# Designing a minibinder against a bacterial aldolase

The surface this binder covers has two parts: the target's N-terminal segment, with a short helix bearing leucine, methionine and valine, and a pair of helices rich in arginine. The target is a bacterial bifunctional 4-hydroxy-2-oxoglutarate aldolase/2-dehydro-3-deoxy-phosphogluconate aldolase, and the binder is a 63-residue protein with two helices.

Target sequence: MTMPSKKLANMVEGPAERISRTRERLLHDGVILCIRMGAGDPVLDKCEAAARGGLRTLEVTLTTPNALDIIGTLAQREEMLVGAGTVLSRQAVRSVARAGGKFVLSPVFDSAVCDEARRVGLLAIPGTGTPTEILAAHRAGASLVKVFPAGPLGGPAFLRAVRGPLPDVPLIPTSGPTSETIADYVAAGAVAVGVGAEVFPPNSTLDSIEQAARRVRDAMDRARA

Starting binder: MTPEQREMFERAIERLGELLEDYEEARRNLEEDPDDDNADATIFDLGELLDLAEEFLAFLANI

Folding the sequences together gives this model.
Amino acid sequence: MTMPSKKLANMVEGPAERISRTRERLLHDGVILCIRMGAGDPVLDKCEAAARGGLRTLEVTLTTPNALDIIGTLAQREEMLVGAGTVLSRQAVRSVARAGGKFVLSPVFDSAVCDEARRVGLLAIPGTGTPTEILAAHRAGASLVKVFPAGPLGGPAFLRAVRGPLPDVPLIPTSGPTSETIADYVAAGAVAVGVGAEVFPPNSTLDSIEQAARRVRDAMDRARA
Amino acid sequence: MTPEQREMFERAIERLGELLEDYEEARRNLEEDPDDDNADATIFDLGELLDLAEEFLAFLANI
């Protein structure tokens, strides 16, 4: 008996179903690892090291050289959930989708980006820094809202303050969370966190990346236990 | 193949030809203006449709 190919079965799934599945995977993992690197960086080896440490939801910034090729390669790994960061146009959304990415993060809220992501079946996570922007993104249909840059905005205290009047908006703080602060962000109501610099400091080695990723993974797992 | 199935195949082939013409037009438009968002979106959407058609035809050949 012949069954439809896995590719065909995935292609007939609607955009809303794909977005919902991606959202569920992302929230189950709880940690988005930001990949922002330069020319000559061994990006794939570093991502593999982070994955050995337990960080498998990867946001590759479009400012990273060859980002779309990197996304395509990483997306072939079934254990990884791969998306793009610094996505600022409808064309970029389509490029990420074509490469096999499943989600897009932006440093700002742009409804054109969010609308195109929804249309092509990618989860969009727009960046916000104020209650007005958070509510606007939520009302525009963003099912997850990024708070950026979370540390400079006040960290967990900012989240607690905003969640008082806006308790139903799921918030993902980025640029502030570390293995030492994840528990505070989770206690403040964060549904996931974005990390980056702790895992990829200057002069890191593959071993140090794996160990830093493990610290972050363990911190999130403990915070949510 | 029944006459009804043959007619459906002929209509599908004609429609696929029309979609390929739209795809080629969009590709030419994008070559002339790489920032043509409508052309880029058309290439994306029709590319997805053509991939689906290819996978579906491969499935039919094996049932």
């Amino acid at each position: 008996m012949t069954m439809p190919s896995k590719k065909l079965a995935n292609m007939v799934e609607g955009p809303a179903e794909r977005i919902s599945r991606t959202r569920e995977r992302l929230l189950h993992d709880g940690v988005i690892l930001c990949i922002r690197m330069g020319a000559g960086d061994p990006v794939l080896d570093k991502c593999e090291a982070a994955a050995r440490g337990g960080l498998r939801t990867l946001e590759v910034t479009l400012t990273t050289p060859n980002a779309l090729d990197i996304i395509g390669t990483l997306a072939q790994r079934e254990e990884m959930l791969v998306g793009a960061g610094t996505v600022l146009s409808r064309q970029a959304v389509r490029s990420v989708a074509r490469a096999g990415g499943k989600f897009v993060l932006s440093p700002v809220f742009d409804s054109a980006v969010c609308d195109e992501a929804r249309r092509v079946g990618l989860l969009a996570i727009p960046g916000t820094g104020t209650p007005t922007e958070i509510l606007a993104a939520h009302r525009a249909g963003a099912s997850l809202v990024k708070v950026f840059p979370a540390g400079p905005l006040g960290g967990p205290a900012f989240l607690r303050a905003v969640r008082g009047p806006l308790p139903d908006v799921p918030l993902i703080p980025t640029s502030g969370p570390t293995s030492e602060t994840i528990a505070d962000y989770v206690a403040a109501g964060a549904v996931a966190v974005g990390v980056g610099a702790e895992v990829f400091p200057p002069n890191s080695t593959l071993d140090s990346i794996e160990q830093a990723a493990r610290r972050v993974r363990d911190a999130m797992d403990r915070a949510r236990a | 193949m029944t006459p009804e199935q043959r007619e459906m195949f002929e209509r599908a082939i004609e429609r696929l030809g029309e979609l390929l013409e739209d795809y080629e037009e969009a590709r030419r438009n994008l070559e002339e203006d790489p920032d043509d968002d409508n052309a880029d979106a058309t290439i994306f959407d029709l590319g997805e449709l053509l991939d689906l058609a290819e996978e579906f035809l491969a499935f039919l050949a094996n049932i």

Every structure and outcome here is computed, so each verdict reflects a modelled interface and none comes from an assay. Each trial makes substitutions in the baseline, the best binder so far, and is compared with it. Substitutions arrive in pairs, which limits what can be attributed to either one.

## Trial 1: D40Y and D51F

Both substitutions replace a helix 2 aspartate with an aromatic residue. D40 lies against target Q91 and forms a salt bridge with R94, while D51 only grazes target M11.

The pair is predicted to underperform the baseline by far, and no reliable bound structure emerges. Tyrosine cannot supply a negative charge to R94, which may be part of the cost.

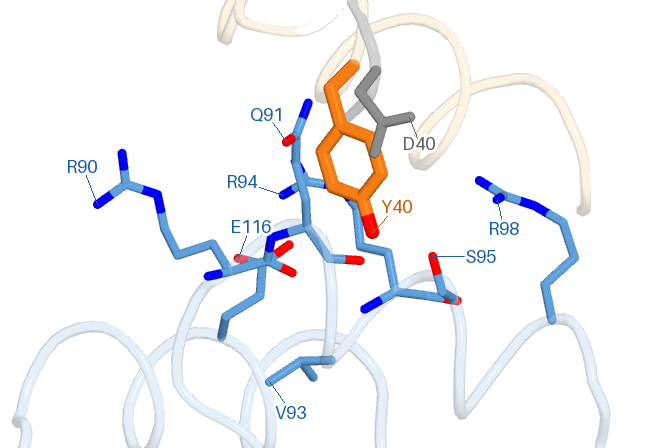
D40Y overlaid on the baseline pose near target Q91, R94 and R98, with the old side chain gray, the new one orange and target residues blue. These views use one predicted model apiece and draw its polar contacts as dashes; a bond that most other predictions lack is treated as absent in the text.

## Trial 2: D37T and D45E

In helix 2, D37 forms salt bridges with target R90 and R94, plus a backbone hydrogen bond with R94. D45 pairs with target R119.

The prediction flags a large affinity loss, with the binder's placement uncertain. Threonine gives up the charge that suits the arginines, whereas glutamate keeps its charge but reaches farther. Either change could be responsible.

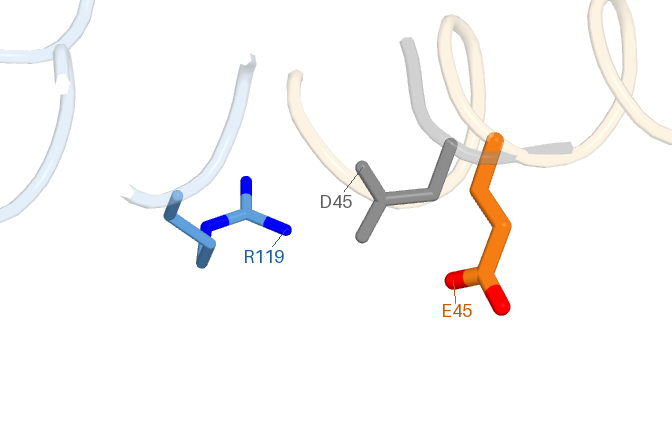
D45E overlaid on the baseline pose beside target R119.

## Trial 3: D37F and F59K

Phenylalanine replaces D37, the partner of target R90 and R94. Lysine replaces F59, which lies near the end of helix 2 against target T2, M3, P4 and L8.

In silico, these substitutions should lower affinity sharply, and they yield no dependable pose. Both plausibly mismatch their surroundings, putting a nonpolar ring among charges and a charge on a largely nonpolar patch.

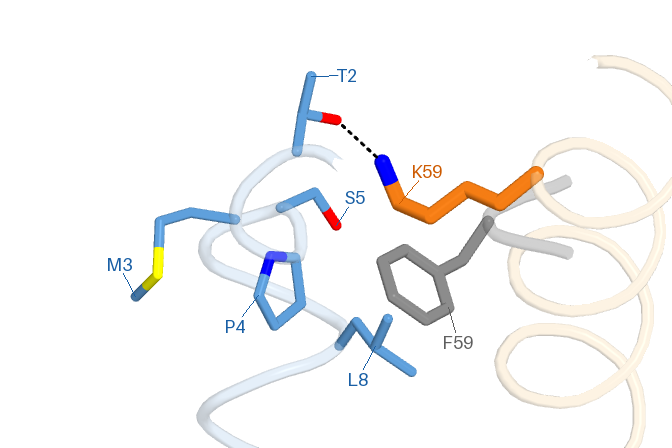
F59K with target T2, M3, P4, S5 and L8.

## Trial 4: F44I and F56W

F44, midway along helix 2, rests on target R94, A97, R98 and V120. F56 has only marginal contact with target L8.

Predicted engagement of the target is greatly reduced, and the model cannot place the binder with confidence. Isoleucine may lack the broad face needed to lie across arginine side chains, or tryptophan may crowd position 56.

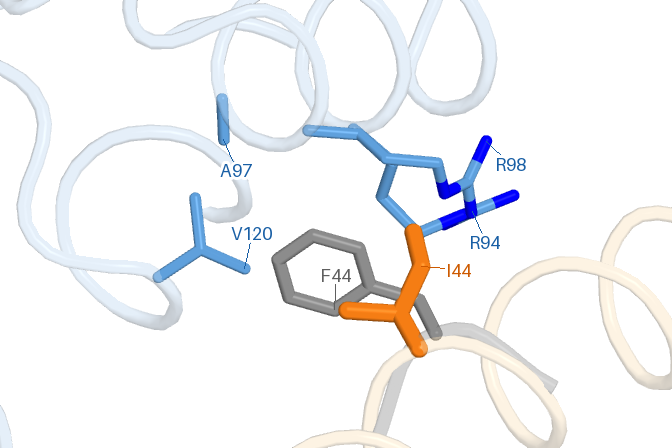
F44I overlaid on the baseline pose among target R94, A97, R98 and V120.

## Trial 5: E4A and D45W

E4, in helix 1, has no persistent target contact. Tryptophan takes the place of D45, whose carboxylate pairs with target R119.

This pair is predicted to outperform the baseline by far, and it becomes the new baseline. A4 still has no steady partner, but W45 lies against target R119 and V120. Elsewhere, binder M8 gains contact with target L8, A9 and V12, while binder F59 and I63 leave target T2.

An indole ring can cover both an arginine and a neighboring valine, which may be worth more than an exposed salt bridge. W45 is thus the likelier contributor, although it is not tested alone.

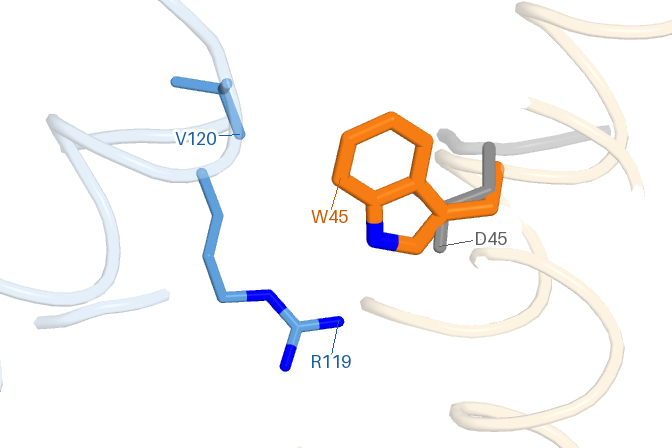
D45W beside target R119 and V120.

## Trial 6: R15K and E25S

Both positions are in helix 1. R15 lies against target V12, close to the like charge of R18, and E25 forms a salt bridge with target R119 in this baseline.

A large possible loss is flagged for predicted affinity, and no trustworthy complex results. Serine cannot maintain the salt bridge. Lysine keeps the positive charge near R18 and may cover V12 less well than arginine.

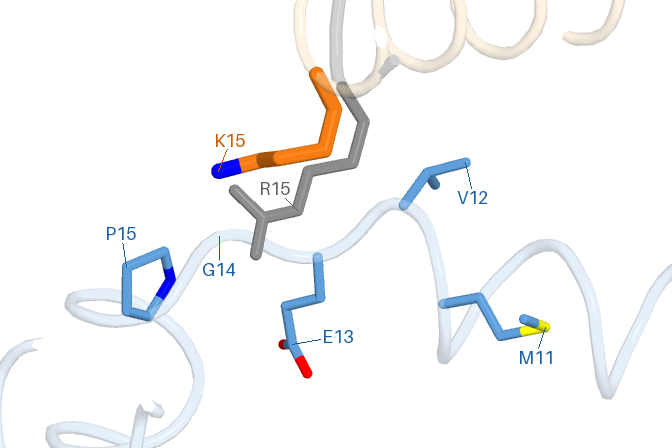
R15K overlaid on the baseline pose near target M11, V12 and P15.

## Trial 7: E55D and F56T

These substitutions shorten adjacent side chains in helix 2. E55 lies along target K7 and M11 and pairs with the charge of K7, while F56 brushes target L8.

In silico, affinity should fall steeply, and the bound arrangement is unresolved. Aspartate may be too short to serve both of glutamate's partners. Removing the ring at position 56 could also loosen the binder's own packing.

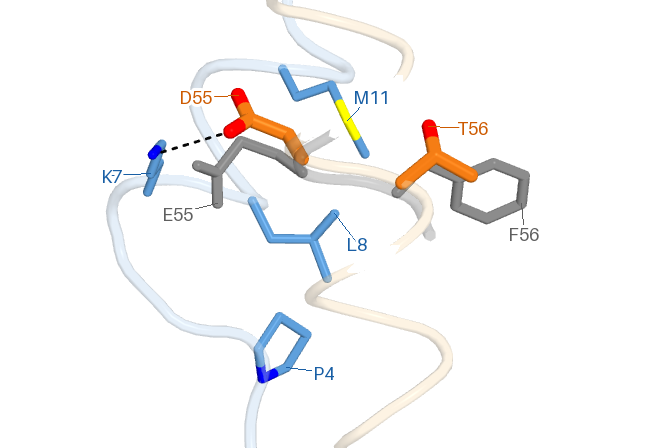
E55D and F56T with target P4, K7, L8 and M11.

## Trial 8: L52I and E55M

L52 in helix 2 rests against target M11. E55, one turn along, shares that contact and forms the salt bridge with target K7.

Modelled engagement falls far below that of the baseline, without a credible pose. Methionine offers length without charge, and aspartate offered charge without length, so position 55 may need both. The β-branched isoleucine, less suited to a helix than leucine, could also account for the loss.

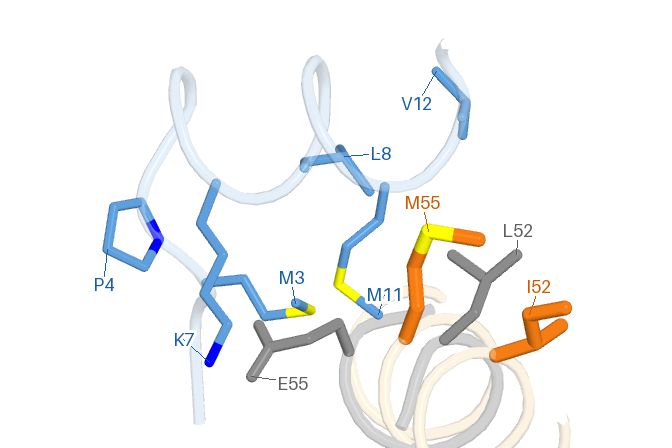
E55M and L52I with target K7, L8, M11 and V12.

## Trial 9: A12R and R15Y

Both helix 1 residues face target V12. A12 meets it only lightly, while R15 lies against it near target R18.

The variant is predicted to underperform the baseline by a wide margin, and its position on the target is uncertain. Tyrosine removes a like-charge pairing, but arginine at position 12 restores a positive charge nearby and may crowd the interface.

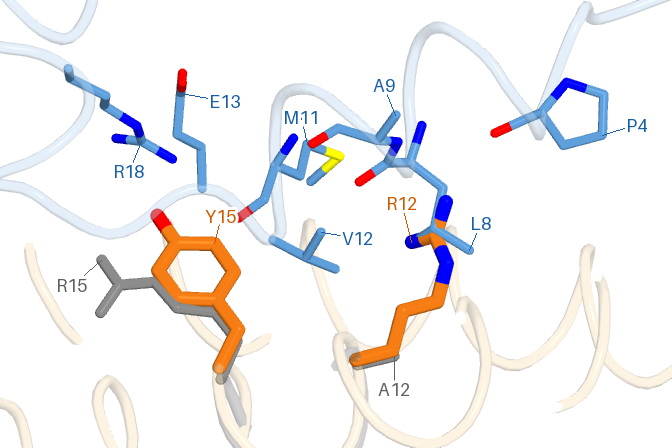
R15Y and A12R overlaid on the baseline pose near target L8, V12 and R18.

## Trial 10: F44L and F59V

Both helix 2 phenylalanines become aliphatic. F44 covers target R94, A97, R98 and V120, and F59 now rests on target L8.

The model flags a severe drop in affinity and settles on no reliable pose. Smaller side chains probably leave these surfaces less well covered. With trial 4, this suggests that hydrophobicity alone is insufficient at position 44, though neither trial isolates it.

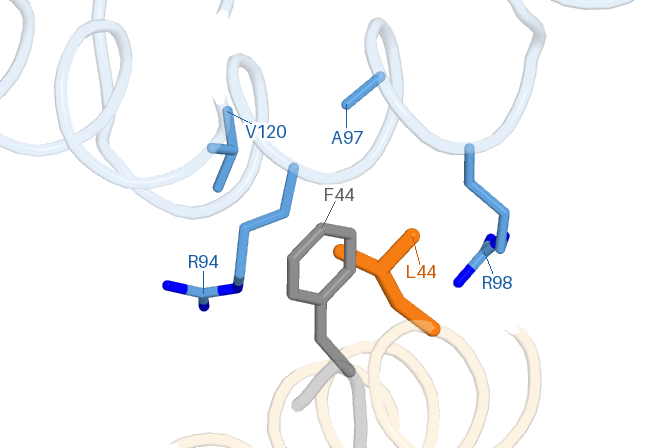
F44L among target R94, A97, R98 and V120.

## Trial 11: E25Q and A41E

This pair moves a negative charge from helix 1 to helix 2. E25 pairs with target R119, and the methyl group of A41 sits against target R94.

In silico, the exchange should greatly weaken binding, and no convincing complex forms. Glutamine forfeits the salt bridge. Glutamate complements R94 in charge but may be too large for the space alanine occupies.

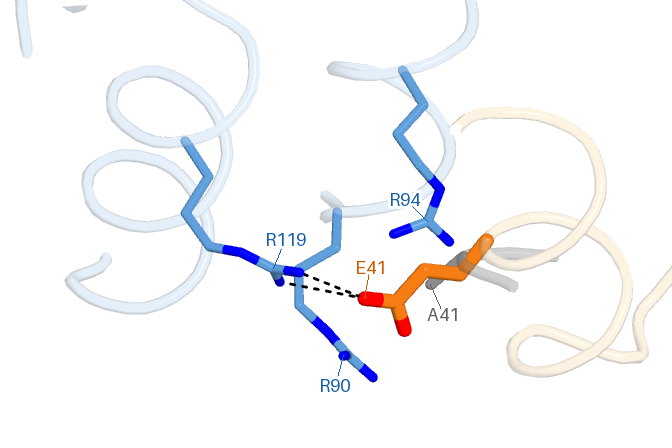
A41E with target R90, R94 and R119.

## Trial 12: D40H and L57A

In this baseline, D40 contacts target Q91 and forms salt bridges with R94 and R98. L57, also in helix 2, has no lasting target contact.

Predicted engagement is much reduced, with the pose left in doubt. Histidine, like tyrosine in trial 1, lacks the negative charge these arginines appear to favor. Trimming L57 might also destabilize the binder.

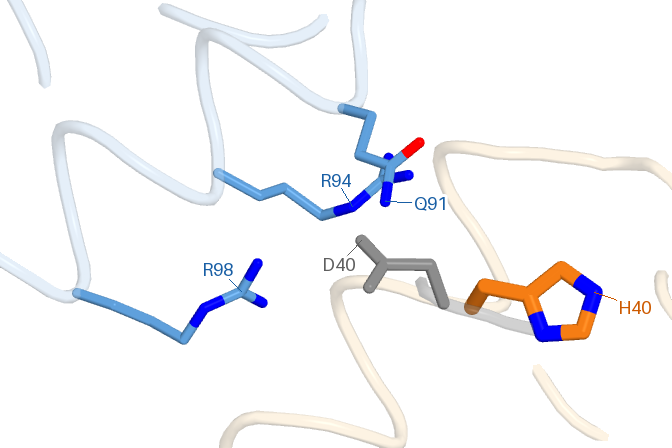
D40H overlaid on the baseline pose near target Q91, R94 and R98.

## Trial 13: G47A and L50T

G47 and L50 lie in the middle of helix 2, and neither makes steady contact with the target.

The pair is predicted to outperform the baseline and is carried forward, joining E4A and D45W. A47 just reaches target R98, and T50 has no steady partner. So little new contact hardly explains the gain. Alanine favors helices more than glycine does and may steady this stretch, but its effect cannot be separated from that of L50T.

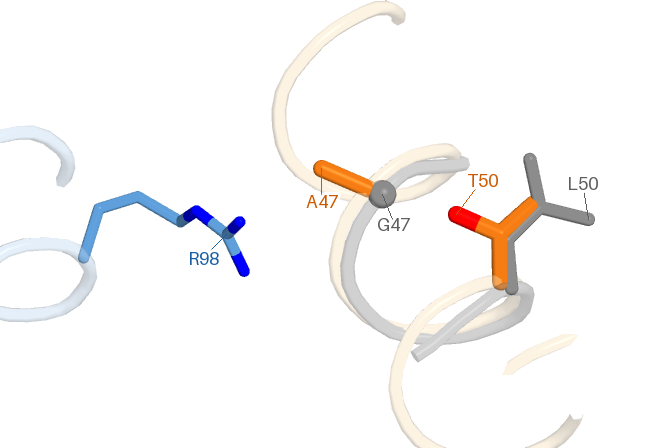
G47A and L50T with target R98.

## Trial 14: L52E and F59Y

Both substitutions add polarity to helix 2 where it meets the target's N-terminal helix. L52 rests on target M11, and F59 on target L8.

The flag here is a large loss of predicted affinity. E52 still meets M11, and Y59 contacts P4 as well as L8, but binder M8 loses target L8 and binder E55 loses target M11. A carboxylate against methionine is probably unfavorable, and the added hydroxyl may also disturb the patch.

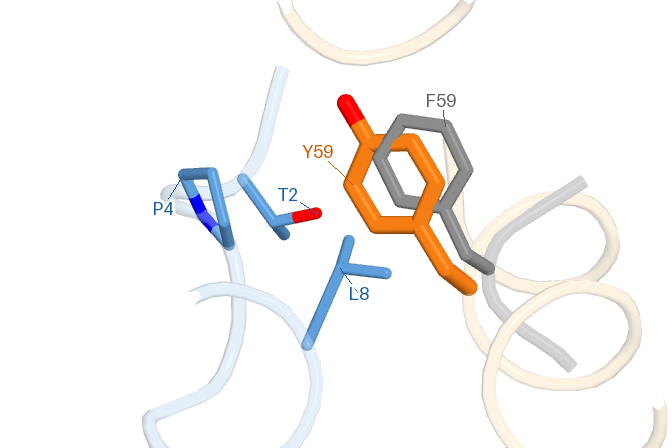
F59Y with target T2, P4 and L8.

## Trial 15: T2S and A41V

Binder T2, in the N-terminal loop, only skims target M1. A41 sits against target R94.

In silico, the pair should lower affinity. S2 and V41 keep those contacts, and binder D22 and E25 gain salt bridges with target R119. However, D37 loses its packing against R90 and its backbone hydrogen bond with R94, and D40 no longer packs against R94. Valine's extra bulk may displace these neighbors, in keeping with the glutamate result in trial 11.

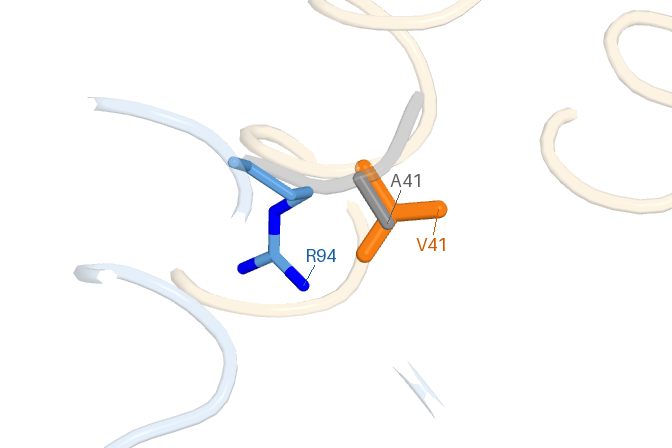
A41V beside target R94.

## Trial 16: T2L and E48D

Leucine replaces binder T2, at the fringe of target M1. Aspartate replaces E48 in helix 2, which forms a salt bridge with target R98.

Computed engagement is far poorer than the baseline's, and no pose can be trusted. Aspartate retains the charge but may fall short of R98. A contribution from the leucine cannot be excluded.

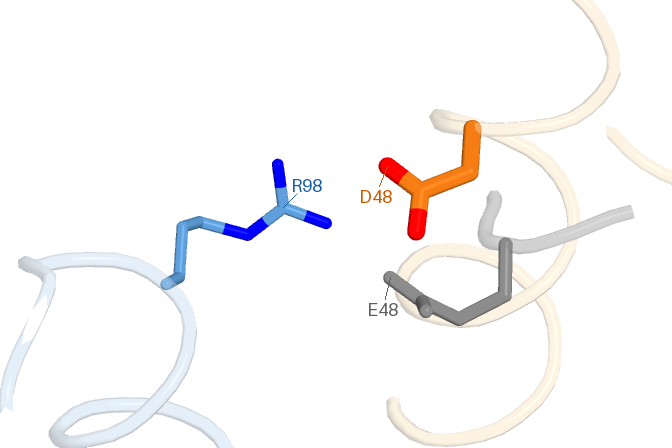
E48D beside target R98.

## Trial 17: A12L and D37L

A12 in helix 1 lightly touches target V12. D37 lies against target R90 and holds R94 through a salt bridge and a backbone hydrogen bond.

These leucines are predicted to leave the binder far behind the baseline. L12 packs against target L8 and V12, binder R15 reaches target P15, and binder D22 and E25 pair with R119. Yet L37 only grazes Q91 and R94, and binder D40 and A41 lose their packing against R94. The new contacts apparently cannot offset a weaker hold on R94, consistent with the other uncharged replacements of D37.

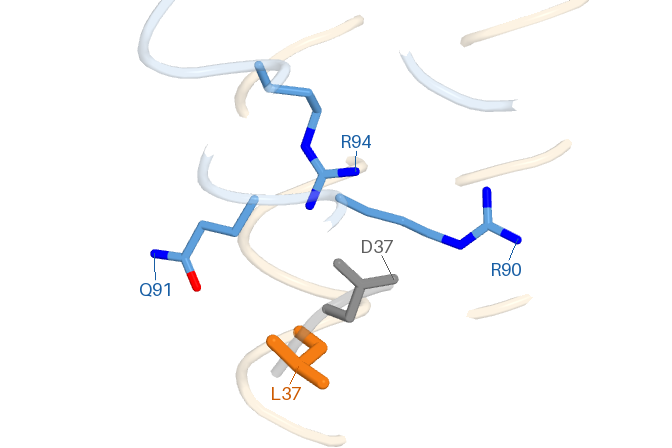
D37L with target R90, Q91 and R94.

## What the predictions favor

The best design comes from trial 13 and carries E4A, D45W, G47A and L50T. Its interface is modelled with confidence, and it is predicted to bind far better than the starting design.

Final binder: MTPAQREMFERAIERLGELLEDYEEARRNLEEDPDDDNADATIFWLAELTDLAEEFLAFLANI

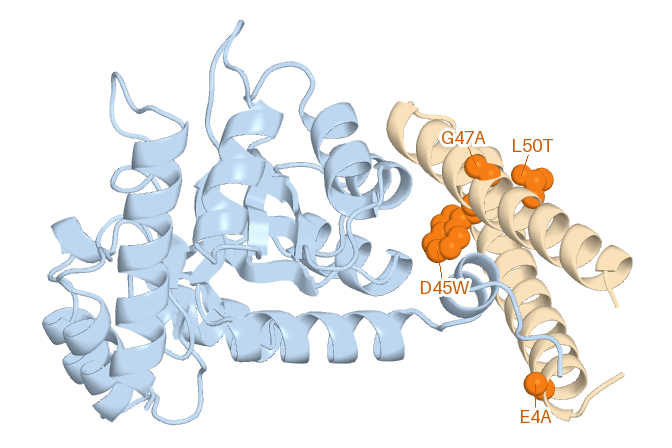
The final complex, with the target pale blue, the binder pale orange and side chains that differ from the start as orange spheres.

On the target's arginine-rich helices, the predictions favor acidic residues around aromatic ones. Binder D37 and D40 pair with target R94, and E48 and D51 with R98. F44 covers R94, A97, R98 and V120, while W45 covers R119 and V120. Position 41 appears to need a side chain as small as alanine, and alanine at 47 may support the helix.

On the target's N-terminal helix, the predictions favor mostly nonpolar contact. Binder M8 covers P4, L8, A9 and V12, L52 meets M11, and F59 meets L8. Binder R11 and R15 lie against V12, and E55 supplies both reach and charge for K7.

The changes to avoid, all inferred from paired substitutions, are removing the charge at 37 or 40, enlarging 41, replacing the ring at 44, shortening the glutamates at 48 or 55, and putting a charge at 52 or 59.